The target is large ribosomal subunit protein bL21: MFAVIEANGKQIRVQEGDVLRLDRVTGGADQEVVFDRVLFAHDGNDFLAGSPLVQNATVTARILRQAKGRKVMVFHYKPKKRIRKRYGHRQPVTELRIEKIALS

The starting antibody Fv, numbered sequentially along each chain, is: VH: QVQLVESGGGSVQPGRSLRLSCEASGFTDNYGTMHWVRQPPGKGLEWVSSIRTSRDSTAYADSVKGRFTISRDNARNSLYLQMNSLRLEDTAFYYCAKFVITVSDPNKVEIYWGQGTLVTVSS VL: QSVLTQPPSASGTPGQRVTISCSGSSSNTDDLFVYWYQQLPGTAPKLLIYRNNNRASGVPDRFSGSRSGTSASLAISGLRSEDEADYYCAASDESNSLYYVFGTGTKVTVL

The two are predicted to dock like this:
Amino acid sequence: MFAVIEANGKQIRVQEGDVLRLDRVTGGADQEVVFDRVLFAHDGNDFLAGSPLVQNATVTARILRQAKGRKVMVFHYKPKKRIRKRYGHRQPVTELRIEKIALS
Amino acid sequence: QVQLVESGGGSVQPGRSLRLSCEASGFTDNYGTMHWVRQPPGKGLEWVSSIRTSRDSTAYADSVKGRFTISRDNARNSLYLQMNSLRLEDTAFYYCAKFVITVSDPNKVEIYWGQGTLVTVSS
Amino acid sequence: QSVLTQPPSASGTPGQRVTISCSGSSSNTDDLFVYWYQQLPGTAPKLLIYRNNNRASGVPDRFSGSRSGTSASLAISGLRSEDEADYYCAASDESNSLYYVFGTGTKVTVL
Repeated sequence: MFAVIEANGKQIRVQEGDVLRLDRVTGGADQEVVFDRVLFAHDGNDFLAGSPLVQNATVTARILRQAKGRKVMVFHYKPKKRIRKRYGHRQPVTELRIEKIALS
Repeated sequence: QVQLVESGGGSVQPGRSLRLSCEASGFTDNYGTMHWVRQPPGKGLEWVSSIRTSRDSTAYADSVKGRFTISRDNARNSLYLQMNSLRLEDTAFYYCAKFVITVSDPNKVEIYWGQGTLVTVSS
Repeated sequence: QSVLTQPPSASGTPGQRVTISCSGSSSNTDDLFVYWYQQLPGTAPKLLIYRNNNRASGVPDRFSGSRSGTSASLAISGLRSEDEADYYCAASDESNSLYYVFGTGTKVTVL
């Protein structure tokens, strides 16, 4: 069973147990959240295509942690470690685990 | 349309027990954090307890910890509050509430409330 | 501290702007979110504002929320007689969202 959701302008294929990293989703660790824009799903037997959304479908997730963006690649750029700050901005990301795909 | 309905309230003497129920209907799934909130007659709101769906994570207000137990039956879409060793100060309307947070920017929050059930503790 | 303090009452005439404060003490972090509820007599609470300043679905834009440090505020502009109710702030710690605390409540009277 899998679904394709629309979140933060992106289409993402998910299965229960997947861990996602998304642009900041507000909430603390363990916060339960819902994705209600399901574009496509497979229930194990048949495909369900949305028009544009699969009716009565939701994907639920749990926030694992709030994190910062990629770590600095100091090893490859040691001579350039003094890169100007206008380029070194960390992006906030939220790590989530997919808990349940509900297709009713 | 979604609905929460509490039941099980009544009048009891101090030291006795009651079990409250909250039945949820009209939700697409049984996922979401649920709460018990109480309000003594003529007084303010007081959070009592919370429980998550997908984990046995619970929390209690200090005033009820050790006496009250929150539980849920996801197959029945039901929430329960077992209230033991009841005291006069537990007299209140007890509300069931469900929080649903939908991912967007900003996140959409919907909070559903029941109409409450009265618990009266008196000698 | 687990207490949110509100003034016990506030009043205004129709058309005025009424503000209600909500203050905590040492819980001033970016992890806390403030919610505002309206409670009409004999009814369950109704969500007005979530996560500091977002209006709930169906709530008129004359209700607004703001937050600065340990203080939050609900403003009601264009006060109407149907706004006569009790108002509660509440807070949830984003890092542990199972815990929730209500403010002491404010009775708003329309004169």

Every structure and every change in binding here comes from computation, not measurement.

Heavy-chain T28, in CDR-H1, only grazes target T58. With T to D at position 28, is the antibody a stronger or weaker binder? Far weaker, by prediction. The variant finds no reliable pose, and so faint an original contact does not explain why.

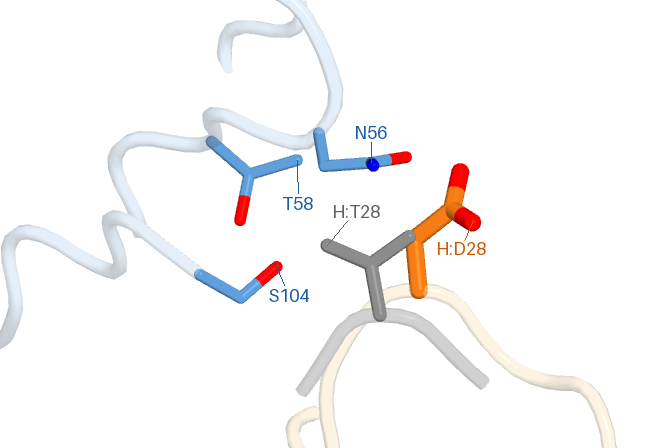
Heavy-chain T to D at position 28 near target N56, T58 and S104, with the old side chain gray, the new one orange and the target blue. The close-ups each come from a single predicted structure, whose polar contacts are dashed; the text counts only contacts that most of the models share.

Heavy-chain Y31, also in CDR-H1, rests against target E32, T60 and E99. What does Y to N at position 31 do to the complex? It is predicted to weaken it. N31 reaches only T60, probably because a small amide cannot cover what the ring does. A new salt bridge from heavy-chain R52 to target D30 does not compensate.

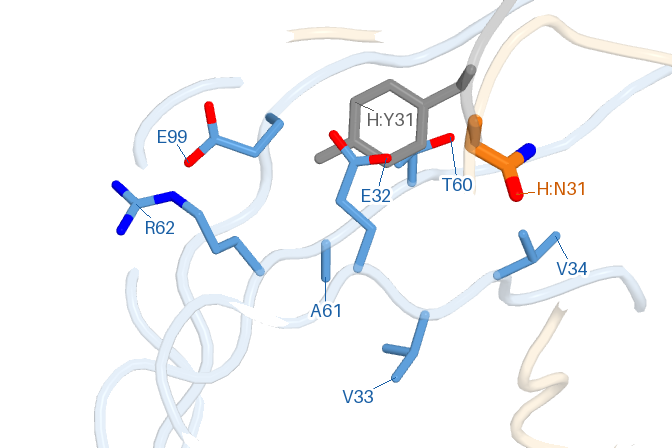
Heavy-chain Y to N at position 31, with target E32, T60 and E99.

Keep or toss these heavy-chain replacements: Y to W at position 31, S to G at 54, T to S at 102 and N to E at 107? Besides Y31's contacts, T102 lies against target D36, S54 brushes E32, and N107 brushes V25 and T26. Toss; predicted binding is far worse. No dependable pose emerges, and the blame cannot be assigned to one replacement.

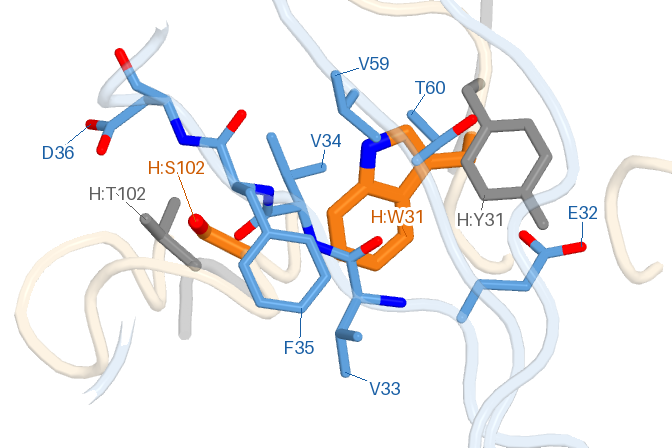
Heavy-chain Y to W at position 31 and T to S at 102, with target E32, D36 and T60.

In CDR-H3, heavy-chain D105 and P106 have no lasting hold on the target. Do D to P at position 105 and P to E at 106 raise, lower or preserve binding? They lower it sharply in the prediction. Heavy-chain P105 and S104 now meet target R37, while E106 holds nothing. These contacts do not account for the drop.

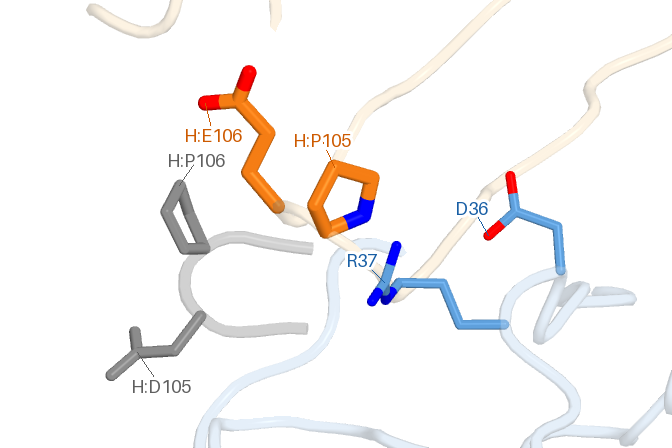
Heavy-chain D to P at position 105 and P to E at 106, with target D36 and R37.

Heavy-chain S54, in CDR-H2, just reaches target E32. With S to P at position 54, would you expect a stronger or weaker binder? Much weaker is the prediction, with no trustworthy pose. Proline restricts the backbone and removes its NH, which may disturb this loop.

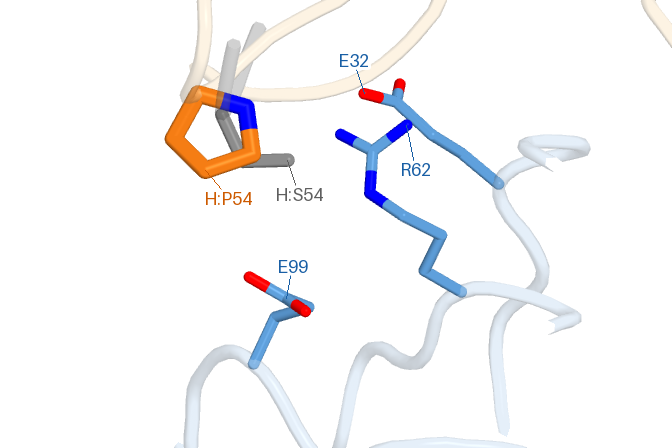
Heavy-chain S to P at position 54, with target E32, R62 and E99.

Heavy-chain R52 leans on target D30 and hydrogen bonds to its backbone. Light-chain E94, in CDR-L3, forms a salt bridge with target R24 and hydrogen bonds with the backbone at G27 and G28. Is binding impaired by heavy-chain R to Y at position 52 with light-chain E to S at 94? Yes, severely, as modelled, and the pose becomes uncertain. Serine cannot supply the salt bridge, but this trial does not separate the two replacements.

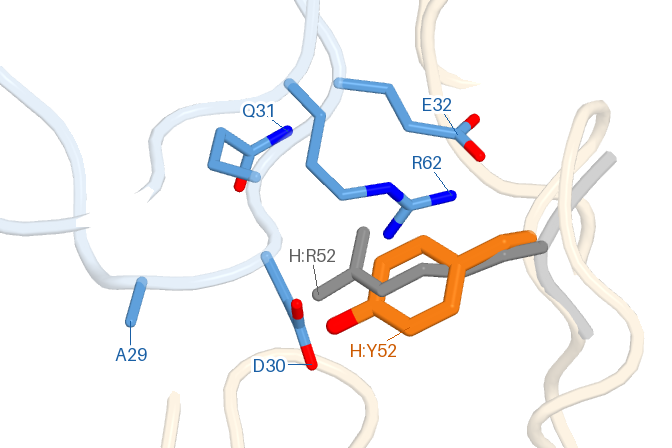
Heavy-chain R to Y at position 52, with target A29, D30 and Q31.

Heavy-chain N107, in CDR-H3, skims target V25 and T26. Does N to E at position 107, alone, give a stronger or weaker binder? Stronger, by prediction, and it becomes the best design so far. E107 settles against both residues and hydrogen bonds to the side chain and backbone of T26. Its extra length probably brings a good acceptor within reach of this target loop.

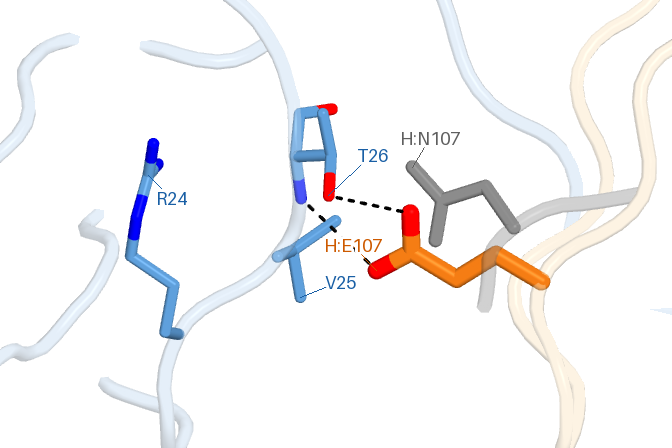
Heavy-chain N to E at position 107, with target R24, V25 and T26.

Heavy-chain D29 hydrogen bonds to target T58, and heavy-chain T53 to E32. Heavy-chain I101 sits on target Q31 and V33 and pairs backbones with V34, while light-chain S95 grazes G28 and A29. What happens with heavy-chain D to F at position 29, T to S at 53 and I to Y at 101, plus light-chain S to T at 95? The modelled complex weakens. The pose shifts: F29 loses contact, S53 bonds to target D30 instead, Y101 spreads toward T26 and G27, and T95 merely brushes A29. The larger ring may displace the binder, though it is not tested alone.

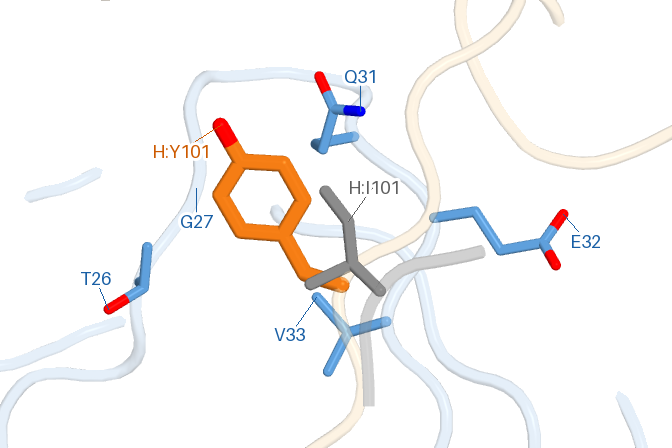
Heavy-chain I to Y at position 101, with target T26, G27, Q31 and V33.

Keep or toss heavy-chain T to Y at position 28, G to R at 32 and I to T at 101, with light-chain R to Y at 51? Heavy-chain T28 and G32 hardly reach the target, I101 covers its Q31 and V33, and light-chain R51, in CDR-L2, bonds to the backbone of target T26. Toss; computed binding is far worse. The pose moves, Y28 and R32 gain no hold, and Y51 loses the hydrogen bond. T101 bonds to target Q31 but leaves V33, and that lost nonpolar contact may contribute.

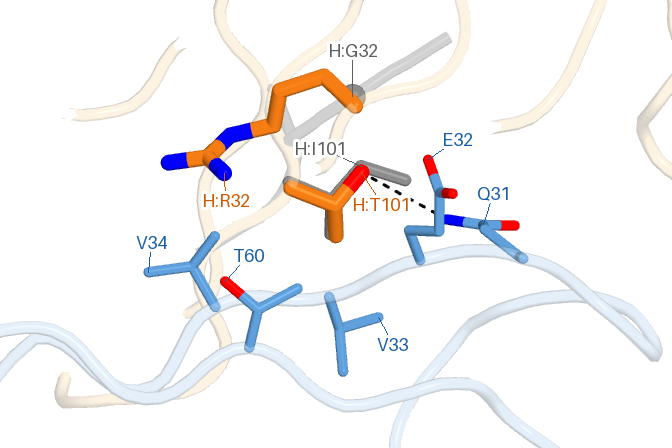
Heavy-chain I to T at position 101 and G to R at 32, with target Q31, E32 and V33.

Light-chain D31, in CDR-L1, makes no stable target contact. Does D to E at position 31 raise, lower or preserve binding? It is predicted to preserve it, and is not carried forward. E31 also stays out of contact, so the same charge on a longer side chain presumably changes little.

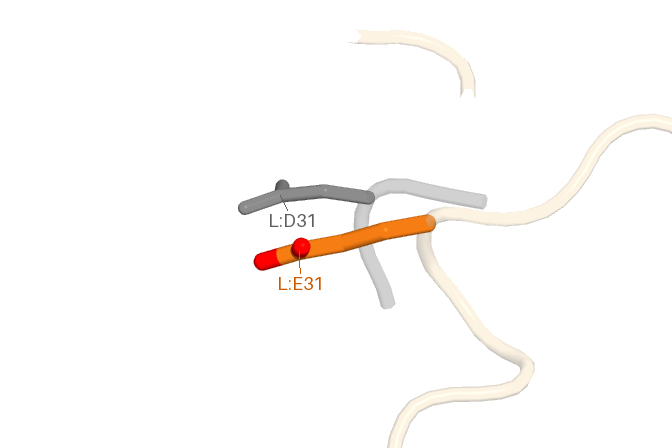
Light-chain D to E at position 31, with no target residue close enough to draw.

Heavy-chain I101 and light-chain R51 hold the contacts just described, while heavy-chain D105 and light-chain N52 have none that last. Would you expect a stronger or weaker binder from heavy-chain I to V at position 101 and D to P at 105, with light-chain R to N at 51 and N to D at 52? Stronger, says the prediction, and all four join the best design so far.

In a shifted pose, V101 keeps target V33 and the V34 backbone pairing, P105 meets R37, N51 hydrogen bonds to T26, and D52 stays free. Heavy-chain R52 gains a salt bridge to target D30, and heavy-chain S54 a hydrogen bond to E32. Less positive charge near target R24 may help, but the credit belongs to the group.

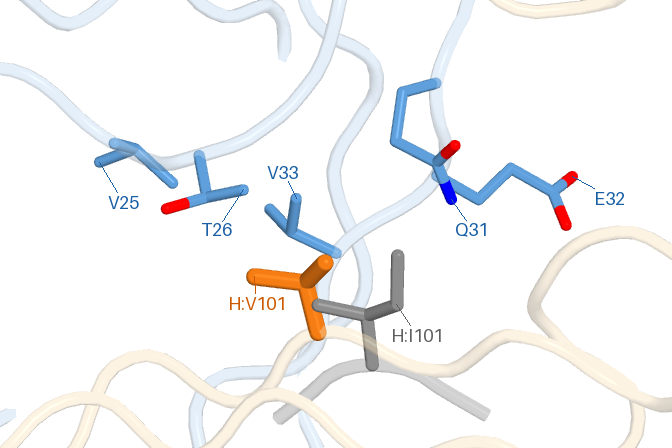
Heavy-chain I to V at position 101, with target Q31, E32 and V33.

Is binding impaired by heavy-chain T to V at position 53, V to I at 103 and E to D at 107, plus light-chain S to T at 97? Heavy-chain T53 bonds to target E32, V103 nestles among V25, V33 and F35, and E107 grips T26; light-chain S97 bonds to the backbone at A29 and Q31. Yes, predicted binding suffers. I103 adds target L22, but V53 loses E32, the shorter D107 loses T26, and T97 gives up the backbone bonds. The missing hydrogen bonds are a plausible cause.

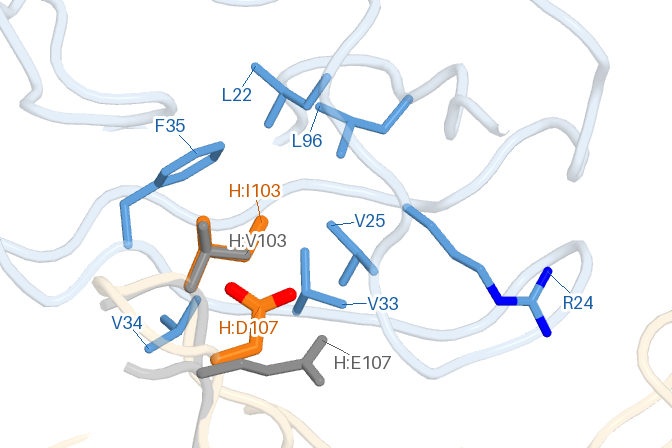
Heavy-chain V to I at position 103 and E to D at 107, with target L22, V25, V33 and F35.

Heavy-chain D29 bonds to target T58 and heavy-chain V101 rests on V33, while heavy-chain E107 and light-chain N51 both bond to T26. Is the binder stronger or weaker with heavy-chain D to Y at position 29, V to I at 101 and E to N at 107, plus light-chain N to R at 51? Weaker, as computed. Y29 lies on target V34 and T58, and I101 regains Q31, but both partners lose their bonds to T26. R51 also approaches the like-charged target R24, and light-chain F33 loses several contacts. A looser grip on this loop likely matters.

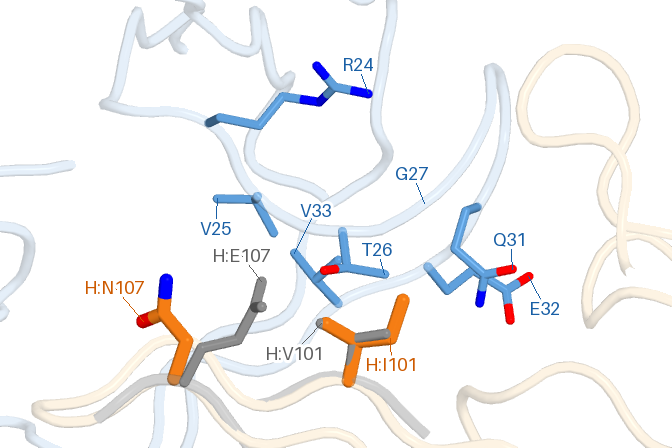
Heavy-chain V to I at position 101 and E to N at 107, with target R24, T26, Q31 and V33.

Heavy-chain V103 sits among target V25, V33 and F35 and pairs backbones with V34; heavy-chain P106 has no lasting contact. What do V to I at position 103 and P to E at 106 do to the complex? They are predicted to strengthen it, and both enter the best design so far. I103 adds target A7 and a backbone bond to D36, E106 grazes N8, and heavy-chain P105 reaches E6. Isoleucine may fill the nonpolar patch better, though neither replacement is isolated. The P105 and E106 pair that fared badly earlier is now present, so context evidently matters.

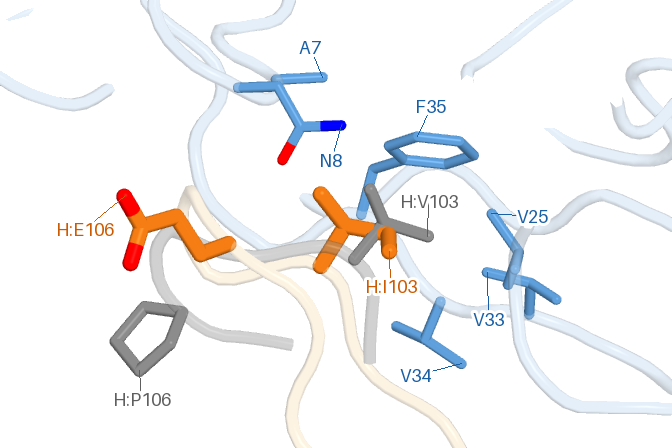
Heavy-chain V to I at position 103 and P to E at 106, with target A7, N8, V25, V33 and F35.

Heavy-chain R55, in CDR-H2, forms a salt bridge with target D30 but lies near the positive R62. Keep or toss R to W at position 55? Either; predicted binding is about the same, and R55 stays. W55 lies against target R62, so the lost attraction may be offset by new packing and less repulsion.

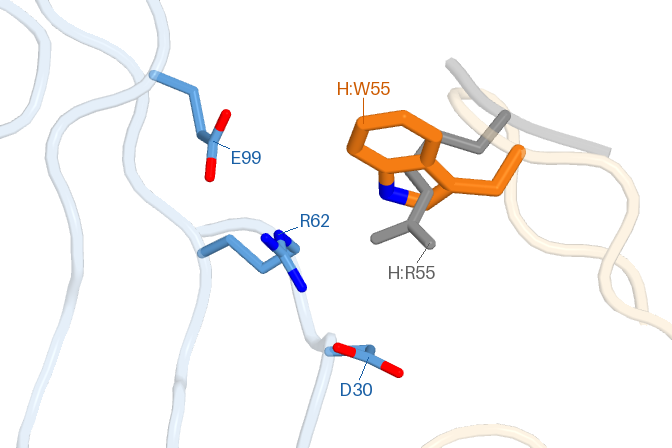
Heavy-chain R to W at position 55, with target D30, R62 and E99.

Do heavy-chain Y to M at position 31, T to I at 53, R to K at 55 and E to I at 107 raise, lower or preserve binding? Y31 covers target E32 and T60, T53 now just brushes E32, R55 bridges to D30, and E107 bonds to T26. They lower it in the prediction. M31 keeps its neighbors and adds target V34, K55 keeps the bridge, and I53 loses contact. I107 still touches target V25 and T26 but cannot hydrogen bond through its side chain, one likely cost.

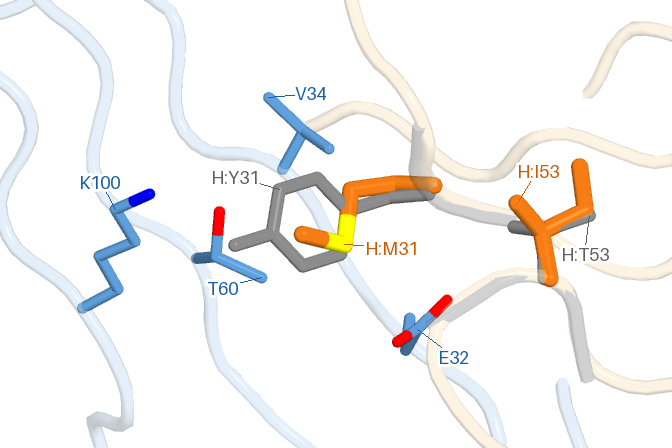
Heavy-chain Y to M at position 31 and T to I at 53, with target E32, V34 and T60.

Heavy-chain R52 now holds target D30 by a salt bridge and a backbone hydrogen bond, and touches E32. Would you call R to Y at position 52, alone, stronger or weaker? Neither; predicted binding is comparable, and R52 stays. Y52 still rests on target D30 and bonds to the backbone of A29, while heavy-chain R55 moves its bridge to E32. This casts suspicion on the loss of light-chain E94 in the earlier pairing, although the surrounding design has changed.

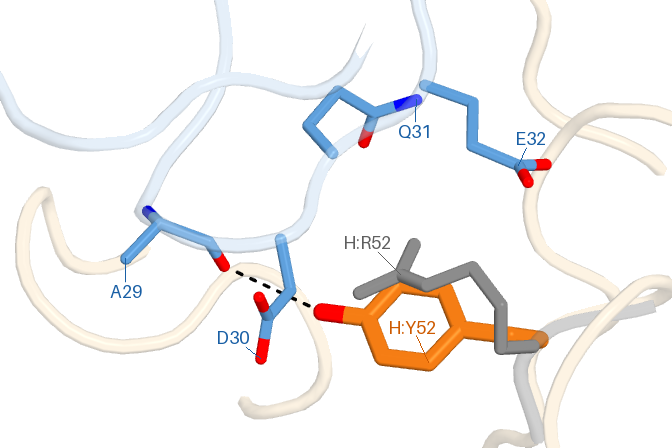
Heavy-chain R to Y at position 52, with target A29, D30, Q31 and E32.

The best design overall, predicted to bind far better than the start and with a confidently modelled interface, carries heavy-chain V101, I103, P105, E106 and E107 and light-chain N51 and D52: VH: QVQLVESGGGSVQPGRSLRLSCEASGFTDNYGTMHWVRQPPGKGLEWVSSIRTSRDSTAYADSVKGRFTISRDNARNSLYLQMNSLRLEDTAFYYCAKFVVTISPEEKVEIYWGQGTLVTVSS VL: QSVLTQPPSASGTPGQRVTISCSGSSSNTDDLFVYWYQQLPGTAPKLLIYNDNNRASGVPDRFSGSRSGTSASLAISGLRSEDEADYYCAASDESNSLYYVFGTGTKVTVL

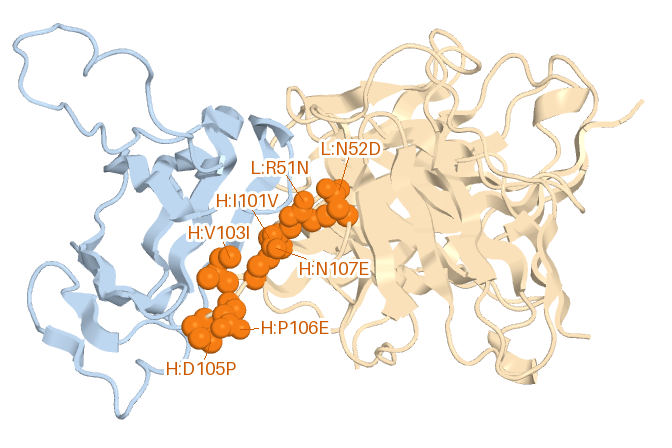
The final complex, with the target pale blue, the binder pale orange and side chains that differ from the start as orange spheres.

What does this target want? The predictions favor a CDR-H3 that pairs its backbone with target V34 and D36, with branched nonpolar side chains at heavy-chain 101 and 103 against the patch formed by target V25, V33 and F35. Target T26 wants hydrogen-bonding partners, and glutamate at heavy-chain 107 is the one gain shown by a single replacement. Light-chain N51 joins it there, while light-chain E94 pairs with target R24 and light-chain S97 holds the backbone at A29 and Q31. Tyrosine suits heavy-chain 31, over target E32 and T60. Heavy-chain 52 and 55 supply positive charge to target D30, though each separately tolerates an aromatic ring.

The predictions argue against aspartate at heavy-chain 28, asparagine at 31 and proline at 54. Less firmly, since these come in groups, they disfavor tyrosine or threonine at heavy-chain 101, aspartate or isoleucine at 107, arginine at light-chain 51 and serine at light-chain 94.